Scientist: The target is the nucleoside triphosphate pyrophosphatase from Acetobacteraceae bacterium, possibly just one domain of it. The binder is a 72-residue minibinder.
Target sequence: MDLEISFPLKRSNIILASGSKTREKILKDAGISPRLFPVDCPEEALKAEFLKKNDSLKDISGQLALAKAQIAQKKLQKETDFSQNQSLIIGADQILECEGELYNKPKTLEEAEKQLWGMRGKTQFLHTSFCLLQERQPVVIYTESPKLKMRHFSEAFLKAFIDFEGEELLFCVGACRIEGPGIQLFEKIEGAQETILGLPLFPLLSALRERKLLPV
Starting binder sequence: MLILLTKDGKFYYFVILDEDGNLADIEQITKKQLKKDAKLLLKNGYDVKFYVDDDDDDDDEEYRNFFISLQN

Modelled complex:
Amino acid sequence: MDLEISFPLKRSNIILASGSKTREKILKDAGISPRLFPVDCPEEALKAEFLKKNDSLKDISGQLALAKAQIAQKKLQKETDFSQNQSLIIGADQILECEGELYNKPKTLEEAEKQLWGMRGKTQFLHTSFCLLQERQPVVIYTESPKLKMRHFSEAFLKAFIDFEGEELLFCVGACRIEGPGIQLFEKIEGAQETILGLPLFPLLSALRERKLLPV
Amino acid sequence: MLILLTKDGKFYYFVILDEDGNLADIEQITKKQLKKDAKLLLKNGYDVKFYVDDDDDDDDEEYRNFFISLQN
């Protein structure tokens, strides 16, 4: 039995197919140093097709996580030194649903304000998925859906919030970040913090251990 | 089965959705390969959908015109 364990766990055979600094930080804070391989994904086109299914919106984040993992896999297969049969690729995605409507990242601060006002006093779900791709292994898609209740914040509070946060909100699904002042928009949050931030961490760690990519 | 040929910003993708509407395959491809694939697929009668994102890129008009030219 090989019990050589030394932190941080450097795992170049674990590939994070995400450009999210938050997802990277979640893994690094957990003591795991994966290979970073961000990819672009035609999310708008894919969402347009997935929405036609009239199924649960929660499945869309899993499909987008799969798309990112597959794009990364095919790009990596073109590298001469890539060990395809020993590397695991993590795709990830997060979408926001409120009352059956899917919300994209806002493109302007005016849109961000409209989105937040529209969700005021309502319950939203953060459908958060990872996908594991590994050659000669079954594809894994895992989804968690934290539940977030927005309070009835005033119009003045929302304007001050938008002014303070600025254009950073345009990079956030739901136009807010709970690790900052955006926490004050909510009256209740149910779910794991790492999942709300973008990655279902405990199920991911368990899956990586099951695949013998992390020590027991 | 639906084949989706997409342009998203400066990148192009070949997408296959299965009969349940789930992702079966996706690959980032070159513009040259997309044009080649589009011609072959339409000539052979495949169900192909073209998509371009909604960002007012000048290349988006060229992409739409190319697809229109293939459907005569």
How does the starting design sit?

Colleague: Its four strands and a loop lie against target helices and the short stretch Asp40 to Pro42. The target offers three kinds of surface: acids at Glu43, Glu44 and Glu49, lysines at 53, 74, 75 and 78, and greasy ground at Leu46, Leu66, Ala67 and Ile71. Binder Ile26 is central, touching Pro42, Ala67, Gln70 and Ile71, with backbone hydrogen bonds to Gln70 and Lys74. Binder Lys49 pairs with target Glu49. Every structure here, and every gain, loss or tie, is a computed estimate rather than a measurement.

Scientist: With that design as the parent, the first step is Leu4Asp+Asp25Phe+Glu27Arg+Asp53Arg. On strand 1, Leu4 rests on target Glu49. On strand 3, Asp25 pairs with target Lys74 and Glu27 with Lys78. Asp53, in a loop, sits near target Glu44, like charge to like. Is this set likely to make the binder stickier toward the target?

Colleague: No, it is predicted to be far less sticky, so the parent stays. The model finds no reliable placement for this variant, which leaves no new contacts to read. One plausible reason is that Arg27 brings positive charge to a patch of target lysines, but four substitutions arrived together and none can be singled out.

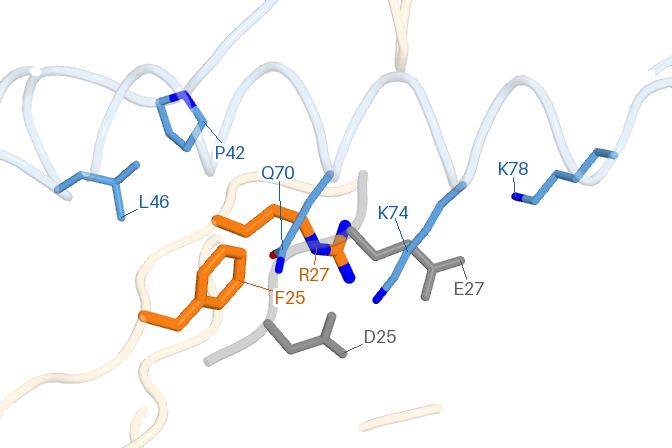
Close-up of Asp25Phe and Glu27Arg, with the variant laid onto the earlier design's pose: old side chains gray, new ones orange, and target residues Pro42, Leu46, Gln70, Lys74 and Lys78 blue. The close-ups each come from a single predicted structure, whose polar contacts are dashed; the text counts only contacts that most of the models share.

Scientist: Next, on the same parent, Leu4Asp+Gly21Asp+Glu27Lys+Gln28Tyr. Leu4 and Glu27 have the contacts just described. Gly21, in a loop, only grazes target Phe50 and Lys53, and Gln28 on strand 3 hydrogen-bonds to target Lys75. Does this variant represent an improvement in binding?

Colleague: No, a large predicted regression, and the parent stays. Again the binder has no dependable position. Lys27 repeats the positive charge beside target lysines, which may hurt, but Leu4Asp is repeated too, so the two steps can't separate those effects.

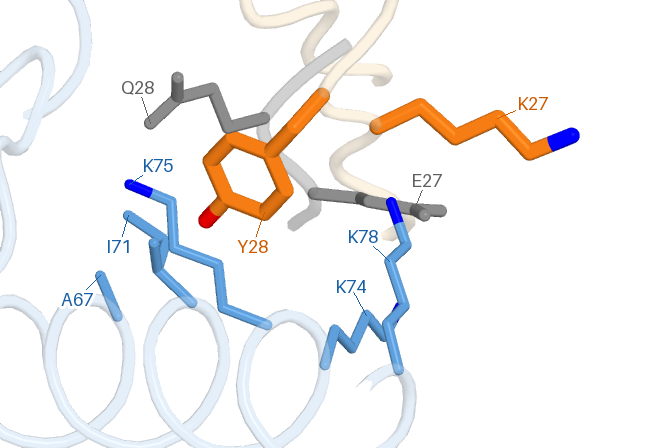
Close-up of Gln28Tyr and Glu27Lys, with the variant laid onto the earlier design's pose, near target residues Ala67, Ile71, Lys74, Lys75 and Lys78.

Scientist: Then Leu4Ile+Leu23His+Ile26Val+Tyr51Lys, still on the starting design. Leu23, in a loop, lies on target Leu66 and Ala67 and makes a backbone hydrogen bond to Gln63. Tyr51 on strand 4 covers target Ala45 and Ala48, and Leu4 and Ile26 sit as before. Any binding benefit?

Colleague: None predicted; it's a serious liability, and the parent is unchanged. The placement is lost once more. His23 would put a more polar ring against greasy Leu66 and Ala67, a possible cause, though the four substitutions can't be untangled.

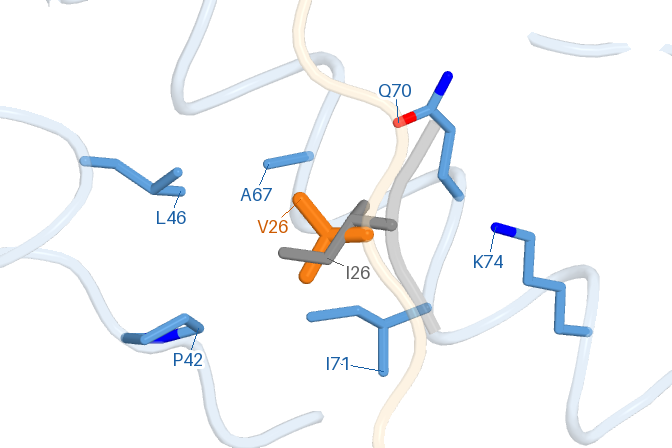
Close-up of Ile26Val, with target residues Pro42, Leu46, Ala67, Gln70, Ile71 and Lys74.

Scientist: The next step is Thr6Val+Asp8Ser+Tyr51Phe+Val52Leu. On strand 1, Thr6 touches target Ala45 and Asp8 touches Pro42. Tyr51 is on Ala45 and Ala48, while its neighbor Val52 has no steady contact with the target. Would this be considered an affinity-maturing change?

Colleague: No, predicted affinity stays flat, and the parent is kept. Val6 still meets Ala45, Ser8 still meets Pro42, and Leu52 still meets nothing. Phe51 keeps Ala45 and trades Ala48 for Glu49. With the contacts so nearly preserved, a tie is unsurprising.

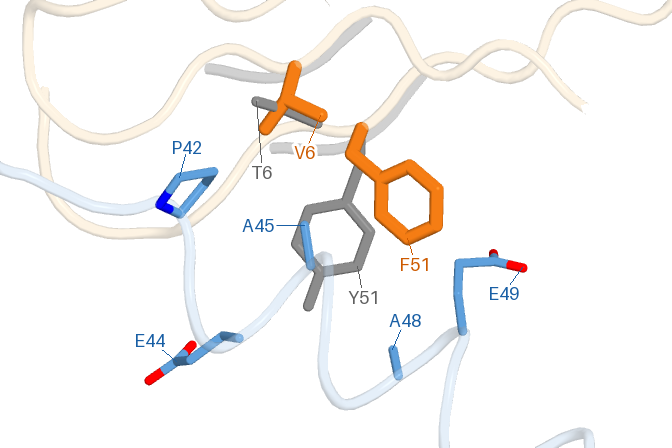
Close-up of Tyr51Phe and Thr6Val, with target residues Pro42, Glu44, Ala45, Ala48 and Glu49.

Scientist: Now Leu23Val+Ile26Glu+Tyr51Leu on the same parent. That alters the loop leucine over target Leu66 and Ala67, the central strand 3 isoleucine, and the strand 4 tyrosine over Ala45 and Ala48. Does it improve or worsen binding?

Colleague: It worsens it, by a wide margin in the predictions, so the parent holds. The model can't place this variant reliably. Glu26 likely costs something by bringing charge to the greasy ground of Pro42, Ala67 and Ile71, but its share can't be measured against the other two.

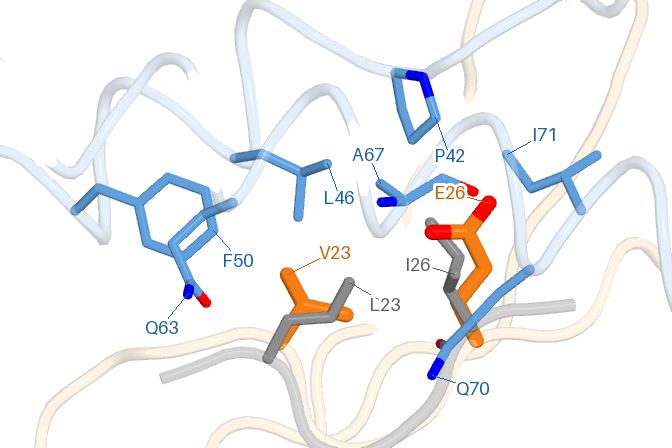
Close-up of Ile26Glu and Leu23Val, with the variant laid onto the earlier design's pose, near target residues Pro42, Leu46, Phe50, Gln63, Ala67, Gln70 and Ile71.

Scientist: Next, Val15Tyr+Gln28Gly+Tyr51His. Val15 on strand 2 touches target Leu46, Gln28 bonds to target Lys75, and Tyr51 covers Ala45 and Ala48. Is this bad news for binding?

Colleague: Yes, binding is predicted to suffer badly, and the parent stays. There is no trustworthy placement to inspect. Gly28 has no side chain to offer Lys75, which probably doesn't help, but the other two substitutions may matter as much.

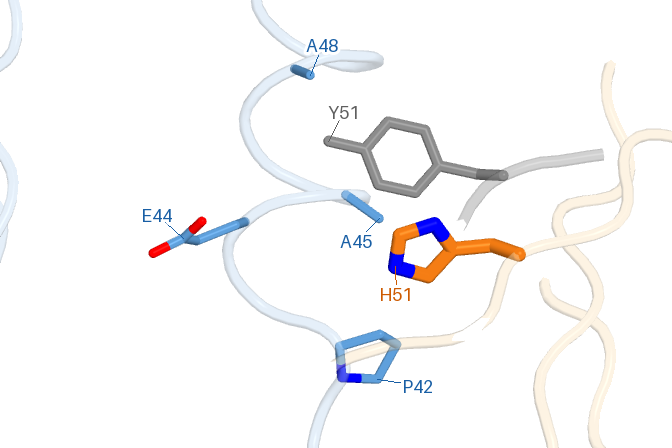
Close-up of Tyr51His, with target residues Pro42, Glu44, Ala45 and Ala48.

Scientist: Then Thr6Ala+Asp8Glu+Asp25Ser+Tyr51Phe. Thr6 touches target Ala45, Asp8 touches Pro42, Asp25 pairs with Lys74, and Tyr51 lies on Ala45 and Ala48. Is the binder likely to be stickier?

Colleague: Yes, it is predicted to be stickier, and this variant becomes the parent. The Glu8 side chain hydrogen-bonds to the backbone of target Glu43, Glu44 and Ala45, although its charge sits near Glu44's. Phe51 rests on Glu44 and Ala45, while Ala6 and Ser25 make only light contact. Ala24 also gains a backbone bond to Gln70, and Ile26 reaches Leu46. Glu8's extra length is the likeliest source of the gain, but the step doesn't isolate it.

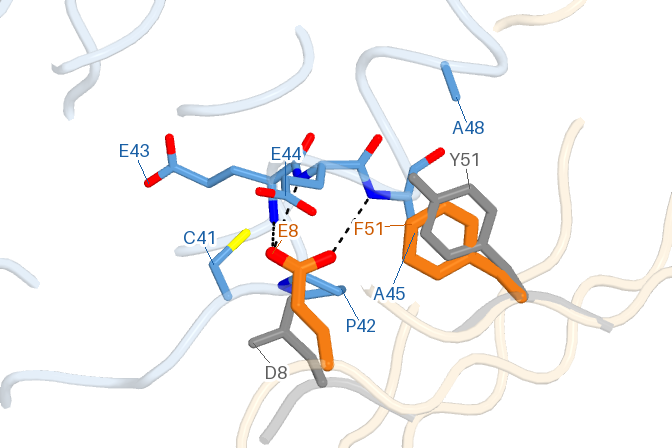
Close-up of Asp8Glu and Tyr51Phe, with target residues Cys41, Pro42, Glu43, Glu44, Ala45 and Ala48.

Scientist: On the new parent, the step is Phe11Gly+Ser25Asp+Phe51Tyr. Phe11 on strand 2 lies against target Asp40, Ser25 just brushes Gln70 and Lys74, and Phe51 touches Glu44 and Ala45. Is it an improvement in binding?

Colleague: No; predicted binding is neither better nor worse, so the parent stays. Gly11 touches nothing, and Tyr13 loses its side-chain bond to the backbone of Asp40. Ala24's bond to Gln70 goes as well. Asp25 recovers the salt bridge with Lys74, and Tyr51 keeps both of Phe51's contacts. That salt bridge may offset the losses. Two substitutions from the last gain are undone here at no net cost, which suggests the gain rested mainly on the others.

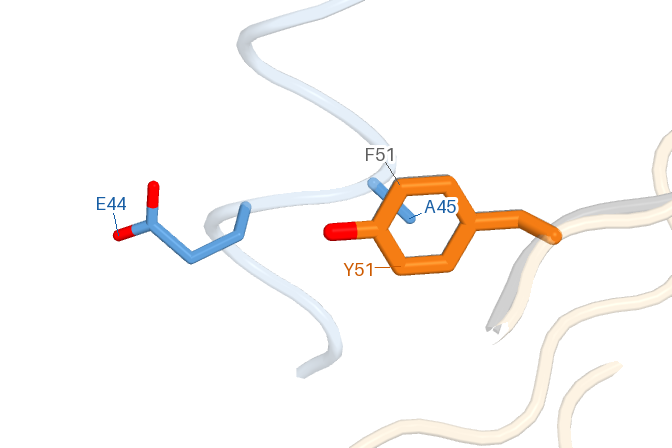
Close-up of Phe51Tyr, with target residues Glu44 and Ala45.

Scientist: Next, Glu8Asp+Ala24Asp+Gln28Asp+Asp54Ala. Glu8 holds the backbone of target residues 43 to 45, Ala24 on strand 3 bonds through its backbone to Gln70, and Gln28 bonds to Lys75. Asp54, in a loop, touches nothing steadily. Any binding benefit?

Colleague: None; the predictions call it a heavy liability, and the parent is kept. The whole binder shifts. Asp8 moves to Val39, Asp40 and Lys75, with a salt bridge to that lysine, and Asp28 pairs with Lys78. Asp24 and Ala54 have no steady contact. Phe11 leaves Asp40, and Ile26 leaves Pro42 and Leu46. New salt bridges apparently don't repay the lost fit. Asp8 was also in the starting design, so it is unlikely to explain the whole drop.

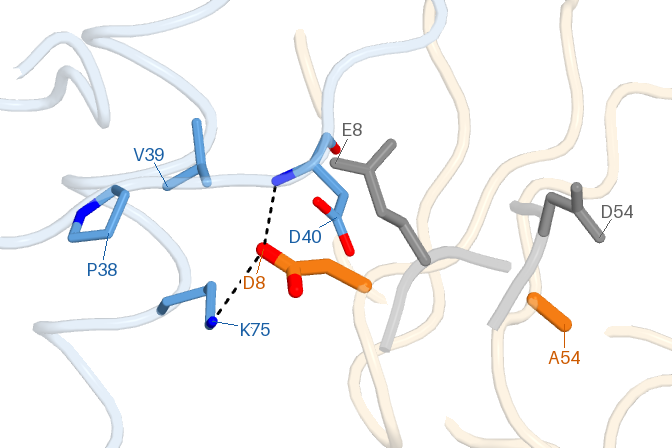
Close-up of Glu8Asp and Asp54Ala, with the old binder laid onto the new pose, near target residues Pro38, Val39, Asp40 and Lys75.

Scientist: Now Phe11Gly+Asp47Asn+Asn72Gln. Phe11 lies against target Asp40, while the loop residues Asp47 and Asn72 have no steady contact. Would this be considered affinity-maturing?

Colleague: No, affinity is predicted to stay flat, and the parent stands. Gly11 loses the contact with Asp40, and Tyr13 again loses its bond to that residue's backbone. The two loop substitutions still touch nothing. Phe11 probably contributes little, since removing its side chain costs nothing visible.

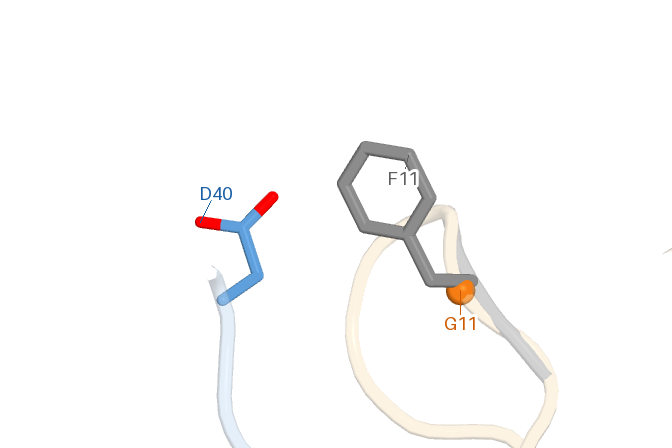
Close-up of Phe11Gly, with target residue Asp40.

Scientist: The next step is Phe11Gly+Ser25Asp+Leu41Ala+Asp56Gln. Phe11 and Ser25 sit as before, and neither Leu41 on helix 1 nor Asp56 in a loop has steady contact. Does it improve or worsen binding?

Colleague: Neither; it looks neutral in the predictions, and the parent stays. Asp25 regains its salt bridge with Lys74, while Gly11, Ala41 and Gln56 touch nothing. Tyr13, Ala24 and Ile26 each lose a contact, with Asp40, Gln70 and Leu46 respectively. The regained charge pair may balance those losses.

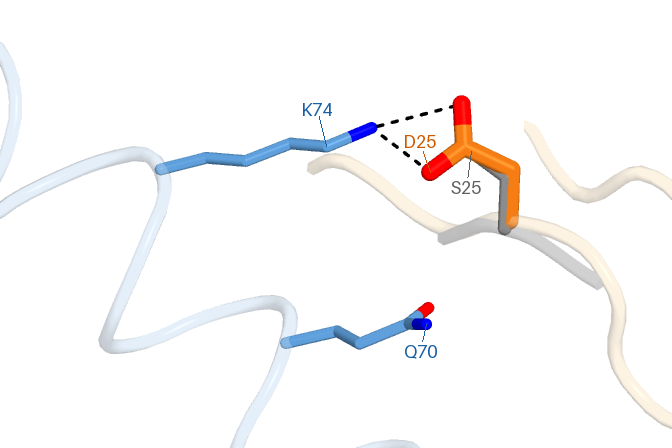
Close-up of Ser25Asp, with target residues Gln70 and Lys74.

Scientist: Then Leu2Met+Ala6Gln+Phe11Glu+Glu27Gln. On strand 1, Leu2 and Ala6 lightly meet target Glu49 and Ala45. Phe11 is against Asp40, and Glu27 lies on Lys74. Is this bad news?

Colleague: Yes, binding is predicted to suffer severely, and the parent is retained. The model offers no firm placement. Gln27 gives up a negative charge beside target lysines, a reasonable suspect given the earlier Arg and Lys variants, but it has never been tested alone.

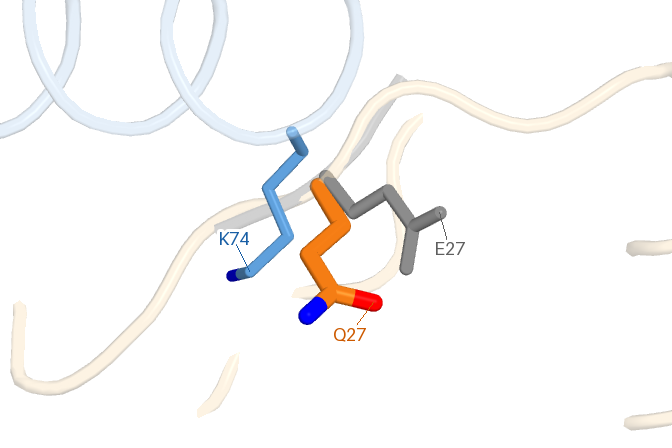
Close-up of Glu27Gln, with the variant laid onto the earlier design's pose, near target residue Lys74.

Scientist: Next, Val15Ile+Asp60Ser+Tyr63Met. Val15 touches target Leu46, while Asp60 and Tyr63, both on helix 2, have no steady contact. Is the binder likely to be stickier?

Colleague: Yes, predicted stickier, and this becomes the parent. Ile15 stays on Leu46, Ser60 and Met63 still touch nothing, and Ile26 loses its own contact with Leu46. Ile15 is a little larger and may cover Leu46 better, but the contacts don't really account for the gain, and the helix substitutions can't be ruled out.

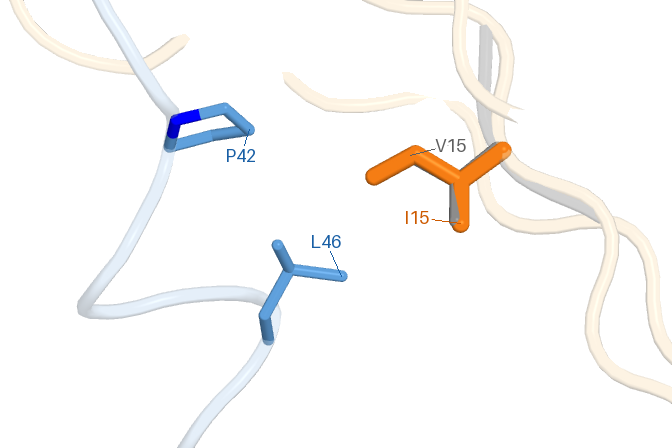
Close-up of Val15Ile, with target residues Pro42 and Leu46.

Scientist: On that parent, Leu4Lys+Phe11Tyr+Leu23Phe+Phe51Gln. Leu4 lightly meets target Ala45 and Glu49, and Phe11 lies on Asp40. Leu23 covers Leu66 and Ala67 with a backbone bond to Gln63, and Phe51 touches Glu44 and Ala45. Is it an improvement?

Colleague: No, a large predicted regression, so the parent stays. Yet Lys4 gains a salt bridge with Glu49 and a side-chain bond to Ala45's backbone, Tyr11 keeps Asp40, and Phe23 spreads over Leu46, Phe50, Leu66, Ala67 and Gln70. On the other side, Leu23's bond to Gln63 is gone, Gln51 keeps only Ala45, and Ile26 loses Gln70 and its bond to Lys74. These contacts don't explain so large a fall.

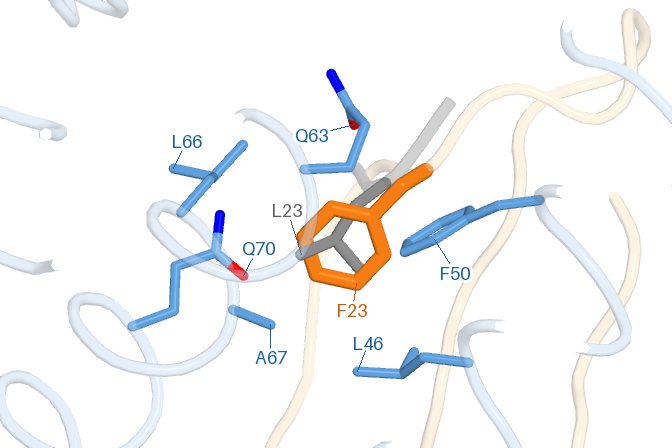
Close-up of Leu23Phe, with target residues Leu46, Phe50, Gln63, Leu66, Ala67 and Gln70.

Scientist: Now Glu19Asp+Lys49Arg+Asp55Ser+Asp59Glu. Lys49 on strand 4 pairs with target Glu49 and sits near Lys52. Glu19 and Asp55, in loops, and Asp59 on helix 2 have no steady contact. Any binding benefit?

Colleague: No benefit, no harm, according to the predictions, and the parent remains. Arg49 keeps the pairing with Glu49 and the crowding near Lys52, and the other three still touch nothing. The same charge in the same place probably does the same job.

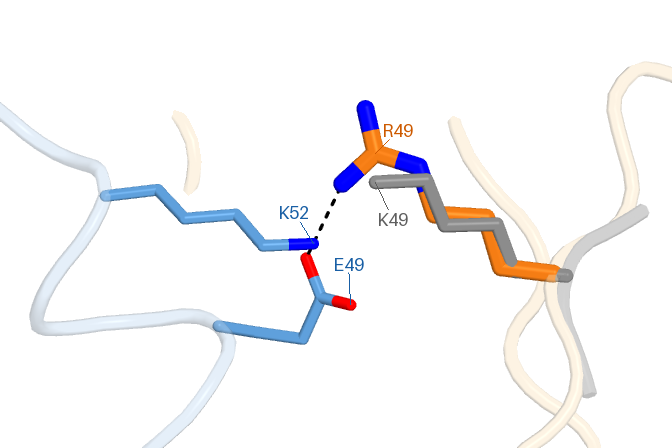
Close-up of Lys49Arg, with target residues Glu49 and Lys52.

Scientist: Then Gly21Met+Asn22Asp+Ile26Val+Asp53Ser. Gly21 grazes target Phe50 and Lys53, and Asn22, in the same loop, bonds to Lys53 and lies on Gln63. Ile26 holds its central place, and Asp53 is close to Glu44. Would this be affinity-maturing?

Colleague: No, predicted affinity stays flat, and the parent is kept. Met21 rests on Lys53, Asp22 forms a salt bridge with it, and Ser53 drops the charge near Glu44. Val26 keeps everything but its contact with Gln70, likely because it is still greasy. That makes Ile26Val an unlikely culprit in the earlier failure it shared.

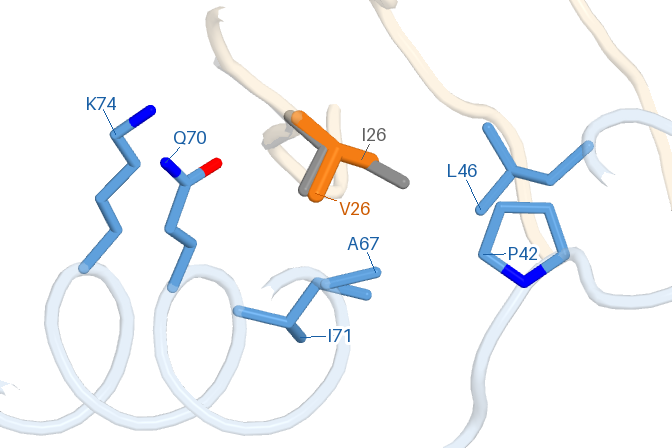
Close-up of Ile26Val, with target residues Pro42, Leu46, Ala67, Gln70, Ile71 and Lys74.

Scientist: And Leu2Asn+Phe11Lys+Ile26His? Leu2 grazes target Glu49, Phe11 lies on Asp40, and Ile26 is the central contact. Does it improve or worsen binding?

Colleague: It worsens it, plainly though not drastically, by prediction, and the parent stays. Lys11 gains a salt bridge with Asp40, and Asn2 touches nothing. His26 keeps Pro42 and Ile71 and bonds to Asp40's backbone, but loses Ala67, Gln70 and both backbone bonds. A more polar side chain probably suits this spot poorly, though the other substitutions may share the blame.

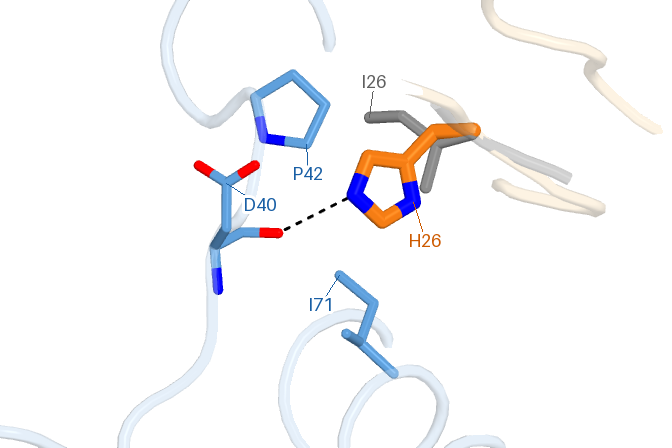
Close-up of Ile26His, with the old binder laid onto the new pose, near target residues Asp40, Pro42 and Ile71.

Scientist: So which design finishes as the best?

Colleague: The parent from the Val15Ile step. It differs from the start by Thr6Ala+Asp8Glu+Val15Ile+Asp25Ser+Tyr51Phe+Asp60Ser+Tyr63Met, and is predicted to bind better than the start.
Final binder sequence: MLILLAKEGKFYYFIILDEDGNLASIEQITKKQLKKDAKLLLKNGYDVKFFVDDDDDDDSEEMRNFFISLQN

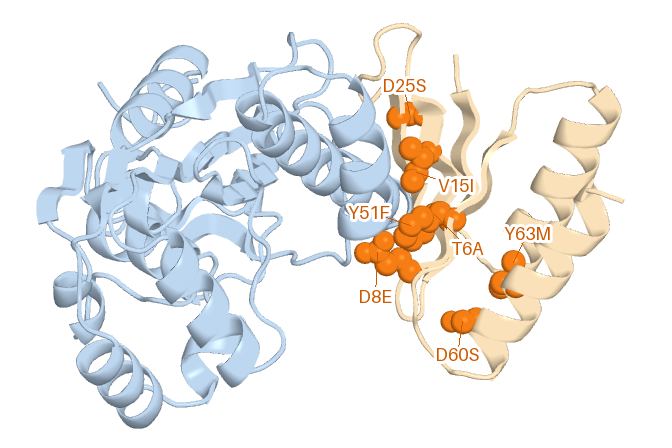
The whole final complex, target pale blue and binder pale orange, with the side chains that differ from the start shown as orange spheres.

Scientist: What does this target want from a binder?

Colleague: The predictions favor a greasy center. Position 26 should be Ile or Val, since Glu and His appear only in losing sets. Leu23 and Leu4 are best left alone: every replacement came with a large loss, always in company. Position 15 accepts Val or Ile against target Leu46, and position 51 looks safest as Phe or Tyr.

Around that center, charge should answer charge. Keep Glu27 facing target Lys74 and Lys78, and Lys or Arg at 49 facing target Glu49. Asn or Asp at 22 suits Lys53, and Gln28 is worth keeping for Lys75. Glu8 is the favored choice for reaching the backbone of target residues 43 to 45, though its gain came with three other substitutions.

Positions 11 and 25 are more forgiving: Gly11 is tolerated, and so are Ser25 and Asp25. Avoid positive charge beside the target's lysines and charged or polar groups over its greasy patch. And don't count salt bridges alone, because several variants gained one and were still predicted to bind worse.